Nanobody variants against a Pseudomonas carrier domain

A leucine on a helix of the target, a carrier domain-containing protein from Pseudomonas, sits among side chains from CDR1 and CDR2 of the starting nanobody. CDR3 covers a neighbouring, largely nonpolar patch.

Target sequence: MPTRADIDSVVNQSLAESIASQSSDLSVDDMSKVTIYGVDGLFDSLQLVTLMMRIEELIADKYDLSVSLTSDRAISRKVSPFQNPSTLVEFIMEEIPALEVS

Starting nanobody: QVQLVESGGGMVQPGGSLRLSCAASGFTFSDYDMSWVRRAPGKGPEWVSSIDPKTGKMLYADSVKGRFTISRDNAKNTLYLQMNSLKPEDTALYYCAKVIVTDVGLRLDWGQGTQVTVSS

Structure prediction before any mutation:
Amino acid sequence: MPTRADIDSVVNQSLAESIASQSSDLSVDDMSKVTIYGVDGLFDSLQLVTLMMRIEELIADKYDLSVSLTSDRAISRKVSPFQNPSTLVEFIMEEIPALEVS
Amino acid sequence: QVQLVESGGGMVQPGGSLRLSCAASGFTFSDYDMSWVRRAPGKGPEWVSSIDPKTGKMLYADSVKGRFTISRDNAKNTLYLQMNSLKPEDTALYYCAKVIVTDVGLRLDWGQGTQVTVSS
């Protein structure tokens, strides 16, 4: 079972990959403080879906676990999981025991 | 009611081409990001490509970049995926997805999928 530190590493890897694949002059000095999506967010909606699916892939590949980050649960939360990497890590940790691949 | 119906799948030899279509109804197609997602046998969903409704910006997974082309025809409410230079690794059930993003969440609505099989 992946730890919180393992999931933090996955999230940071996914963010770094997404930033590197962009053709812009985007530079991020402190990934822990990045707003992922929303007002002043690093990503638009297209990039957000790409990020979330990549995270699902990495977790499945590394830990043989299926999580869904694109369910109604994310939409119904009071605090956005996309506010920063820490909130995203917390959301993922909550989803790990709850879902199997459909 | 929202409907997404994929078609155009089939069997093809390595190096071949297929064009997938997704007929959309029950929502304002031109307002939404659309994606292609695939599920290989025994694996979870893998994002393939997405297209922005306003700018036409297109993104591709590294595994398909240069081989696949996403497009949309807002007048026909149809999403397309042109797949060239197909490999056995591309064998999967391919889903068309409507992307719903809010300030607090992300949800995908899926079609039933169309099977693509690449084998000699």

All structures and outcomes here are computed predictions, with no experiment behind them. Numbering is sequential along each chain, not by an antibody scheme. Each round makes one replacement in the reference, meaning the best design so far.

Round 1 changes G to Y at position 105, in CDR3. Versus the reference, the variant is predicted to bind about equally well. Glycine only grazes target A74, I75 and F82, and tyrosine merely brushes the latter two. Binder R107 adds contact with target D72, while binder V104 loses target I75. Glycine stays.

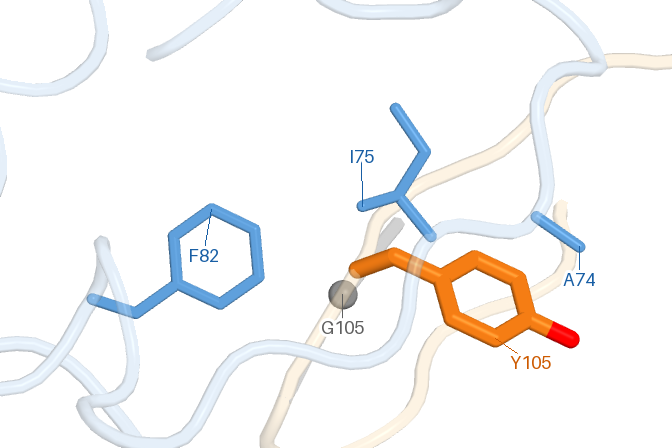
G to Y at position 105, with the old side chain gray, the new one orange and target A74, I75 and F82 blue. Throughout, dashed lines are the polar contacts of just the one model drawn; the description keeps to bonds found in a majority of the models.

In round 2, K to R at position 57, in CDR2, leaves the modelled hold on the target about as it was. Both side chains form a salt bridge with target D44 and lean on the helical leucine, L46, so they appear interchangeable. The reference keeps lysine.

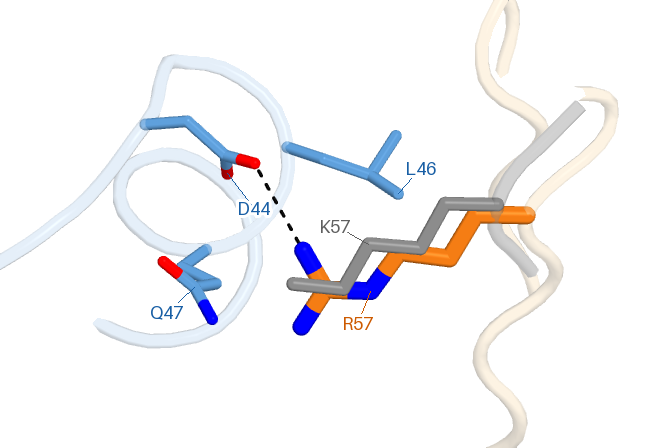
K to R at position 57, with target D44, L46 and Q47.

Round 3 tries D to F at position 52, in CDR2, and its predicted effect is to reduce binding relative to the reference. Aspartate lies near the like charge of target D44. Phenylalanine removes that charge, but the variant cannot be placed reliably, perhaps because the ring is too bulky. Aspartate stays.

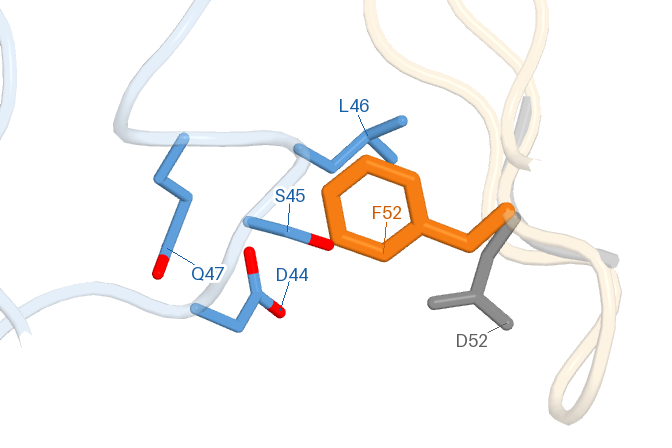
D to F at position 52, laid onto the reference pose, with target D44, S45, L46 and Q47.

For the round 4 binder, carrying L to K at position 59 in CDR2, computed association is disfavored relative to the reference. Leucine rests against target L46 and Q47, whereas lysine yields no dependable complex. A charge probably suits the nonpolar L46 poorly, and leucine is retained.

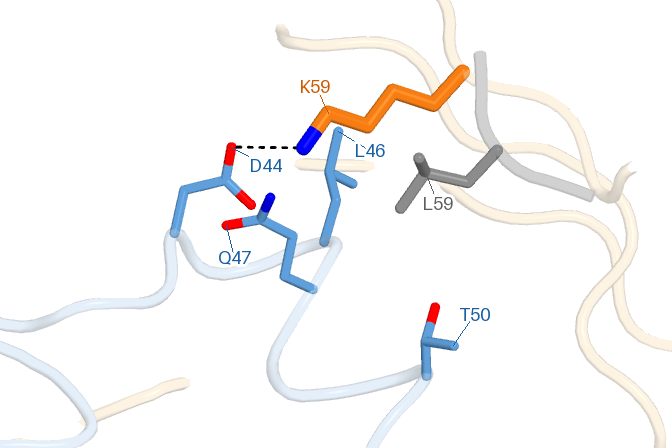
L to K at position 59, with target D44, L46, Q47 and T50.

In round 5, D to G at position 52 is predicted to roughly preserve the reference's affinity. Glycine drops the charge near target D44 but only skims target L46. Relieving that repulsion seems insufficient by itself, and the reference stands.

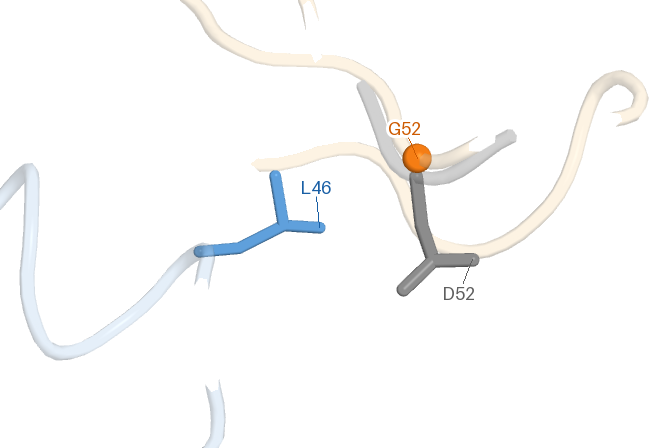
D to G at position 52, with target L46.

Round 6 sets D to E at position 52 against the reference, and its predicted binding is superior. Where aspartate sits near target D44, glutamate lies against target L46. Its extra methylene may supply nonpolar contact that glycine cannot, without phenylalanine's bulk. Elsewhere, binder P45 meets target E56, binder T102 meets target I75, and binder V104 gains a backbone hydrogen bond to target S80. Binder K57, L59 and V101 lose target L46, Q47 and Y37, respectively. This variant becomes the reference.

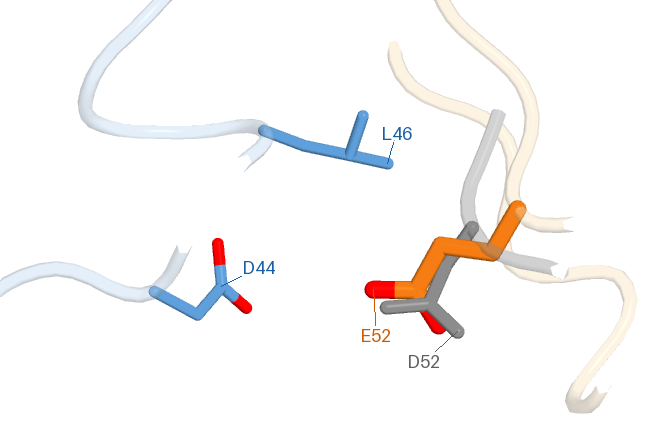
D to E at position 52, with target D44 and L46.

Round 7 repeats G to Y at position 105, now alongside binder E52. Versus the reference, it is expected to bind worse. Glycine lightly touches target Y37, L48, I75 and F82, while tyrosine presses on target D72, A74 and I75. Other contacts form, but those just gained by binder P45, T102 and V104 disappear, which may explain why a previously neutral replacement now costs something. It is not kept.

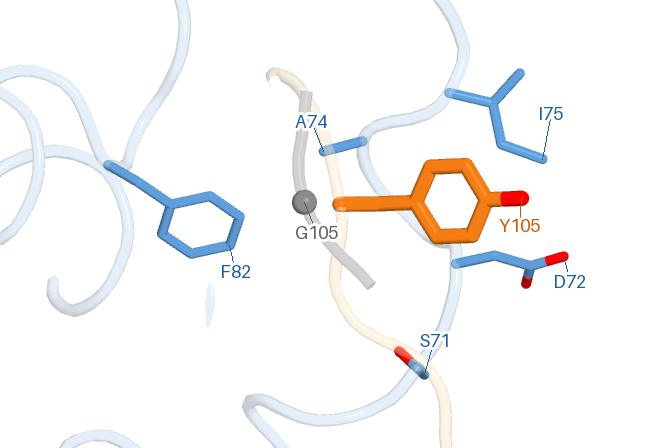
G to Y at position 105, the old binder laid onto the new pose, with target D72, A74 and I75.

In round 8, L to K at position 106, in CDR3, leaves the predicted hold far looser than the reference's. Leucine nestles among target S45, L48, V49 and M52; with lysine, no convincing arrangement emerges. Burying a charge in this mostly nonpolar patch is the likely penalty. Leucine stays.

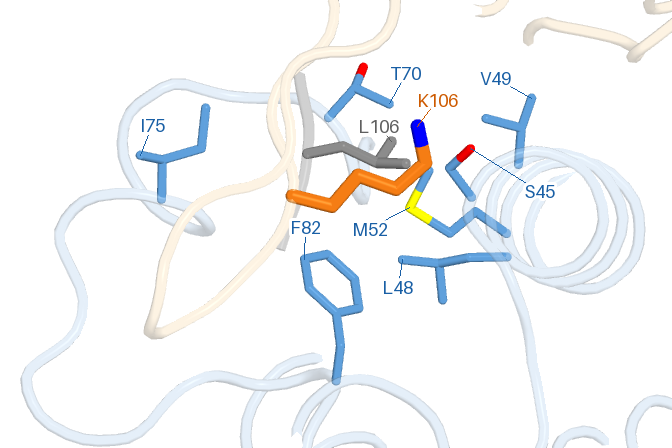
L to K at position 106, with target S45, L48, V49 and M52.

Round 9 tries G to L at position 105, and its computed effect is to reduce binding relative to the reference. Leucine trades glycine's light touches for firmer contact with target D72 and I75. Among other shifts, binder T102 and V104 both lose target I75. As with tyrosine, added bulk seems to unsettle the loop, and glycine remains.

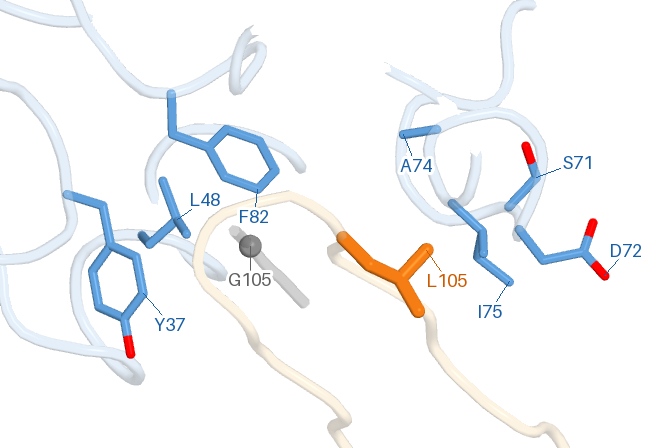
G to L at position 105, with target Y37, D72, I75 and F82.

For the round 10 binder, carrying V to L at position 104 in CDR3, predicted association is disfavored relative to the reference. Valine touches target I75 and S80, with a backbone hydrogen bond to the latter. Leucine meets target K78 instead, and the bond to S80 passes to binder D103. The longer side chain may pull the loop out of register. Valine stays.

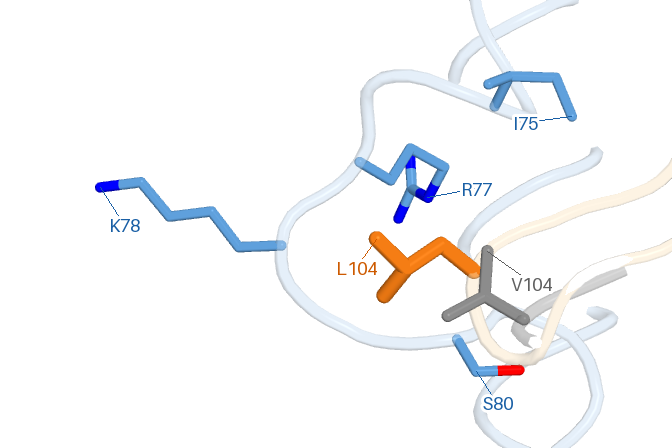
V to L at position 104, with target I75, R77, K78 and S80.

In round 11, S to F at position 35, in CDR1, is predicted to reduce affinity compared with the reference. Serine just reaches target V49, and the phenylalanine variant has no trustworthy placement. There may be no room for a ring, and serine is retained.

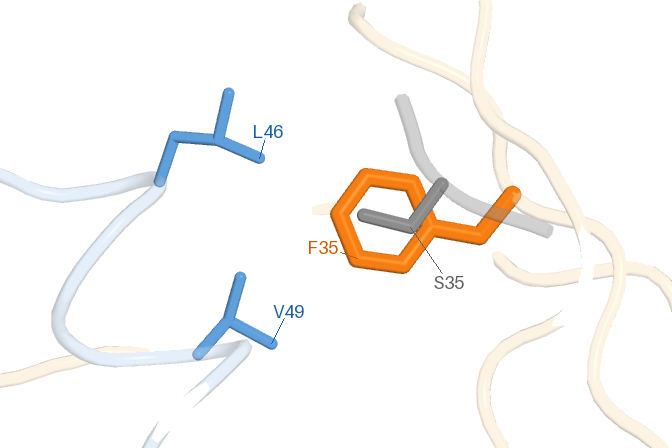
S to F at position 35, with target L46 and V49.

Round 12 sets R to L at position 107, in CDR3, against the reference, and its modelled binding is far inferior. Arginine runs along target T70, S71, D72 and I75 and forms a salt bridge with D72. Leucine gives no reliable complex, plausibly because it lacks both the charge and the reach. Arginine stays.

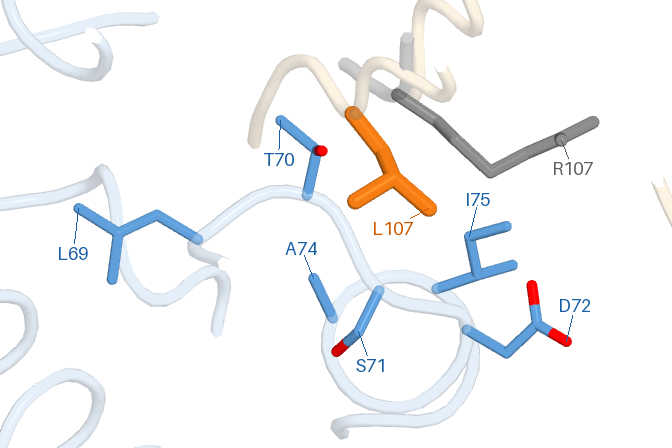
R to L at position 107, with target T70, S71, D72 and I75.

Round 13 changes L to V at position 106. Versus the reference, the variant is predicted to bind better. Valine keeps target S45, L48 and V49 but gives up M52. Binder T102 exchanges contact with target I75 for a backbone hydrogen bond to target Y37, binder L108 gains target V49, and binder V104 sits less snugly on target S80. A shorter nonpolar side chain may let the loop settle better. This becomes the reference.

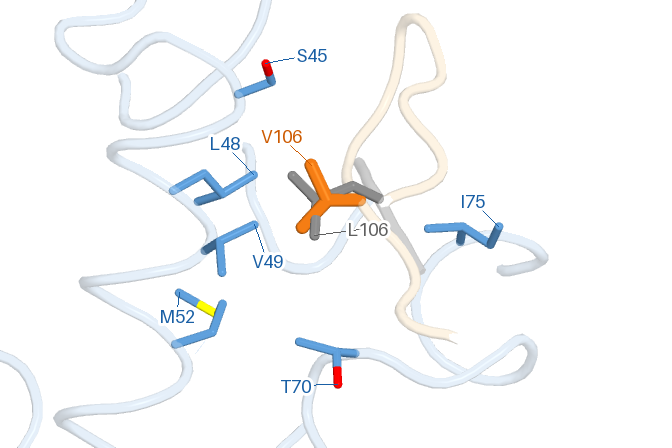
L to V at position 106, with target S45, L48, V49 and M52.

In round 14, V to D at position 106 leaves the computed hold far looser than the reference's. Valine fits against target S45, L48 and V49, whereas the aspartate variant cannot be positioned with confidence. Together with the lysine result, this suggests that the patch rejects either charge. Valine remains.

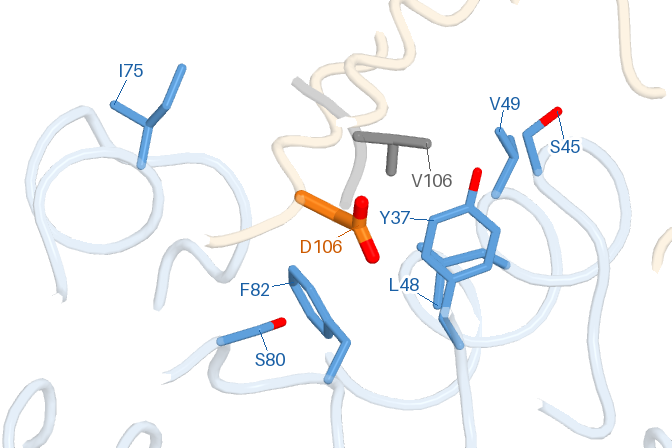
V to D at position 106, with target S45, L48, V49 and F82.

Round 15 tries L to W at position 108, in CDR3, and its predicted effect is to reduce binding sharply relative to the reference. Leucine contacts target V49, M53 and T70 and shares a backbone-to-backbone hydrogen bond with T70. Tryptophan leaves the binding geometry uncertain, probably because it is too large to allow that pairing. Leucine stays.

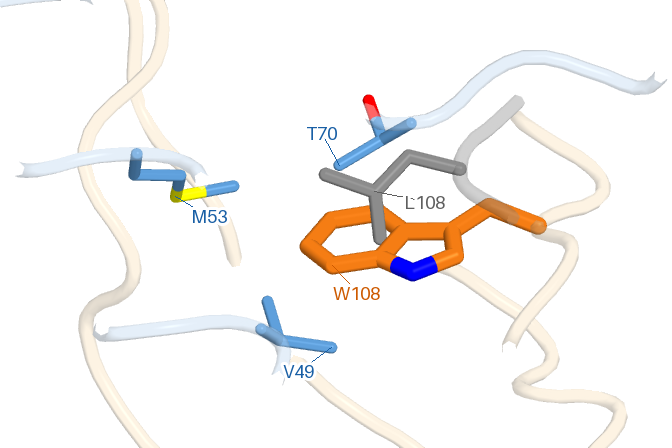
L to W at position 108, with target V49, M53 and T70.

For the round 16 binder, carrying P to S at position 53 in CDR2, predicted association is favored over the reference. Neither residue touches the target consistently, so direct contacts do not explain the result. Binder V99 does gain contact with target L46, possibly through a change in loop shape. The replacement is kept.

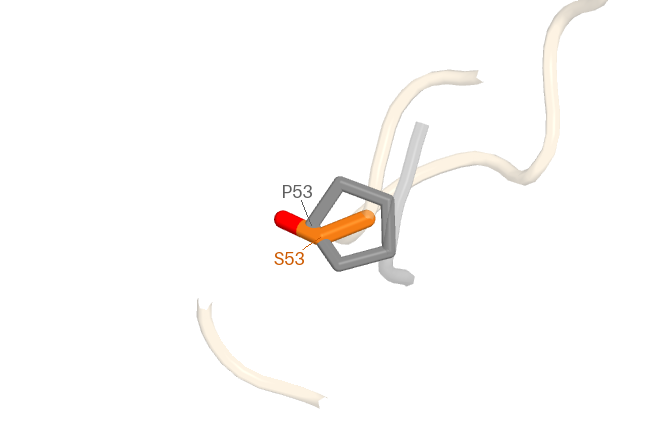
P to S at position 53, with no target residue close enough to draw.

The best design overall combines D to E at position 52, P to S at position 53 and L to V at position 106. It is predicted to bind far better than the start, and its interface is modelled with moderate confidence.

Final nanobody: QVQLVESGGGMVQPGGSLRLSCAASGFTFSDYDMSWVRRAPGKGPEWVSSIESKTGKMLYADSVKGRFTISRDNAKNTLYLQMNSLKPEDTALYYCAKVIVTDVGVRLDWGQGTQVTVSS

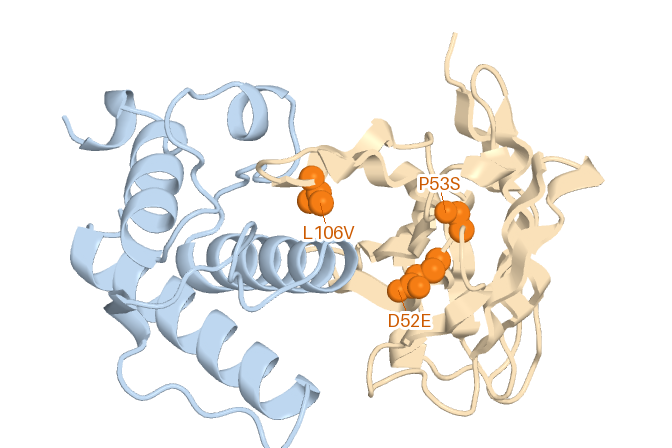
The final complex, with the target pale blue, the binder pale orange and side chains that differ from the start as orange spheres.

The predictions favor a binder that surrounds target L46, here with D33, S50, E52, L59 and V99, and covers target M53 with framework V37, W47 and W110. In CDR2 they prefer glutamate at 52, serine over proline at 53 and leucine over lysine at 59, while lysine and arginine serve alike at 57. In CDR3 they favor a compact nonpolar residue at 106 against target L48 and V49, arginine at 107 paired with target D72, and leucine at 108 with its backbone bonded to target T70, supported by valine at 104 and glycine at 105. They disfavor aromatic bulk at 35 and 52 and larger residues at 104 and 105. Above all, they argue against a charge at 106, leucine in place of arginine at 107 and tryptophan at 108.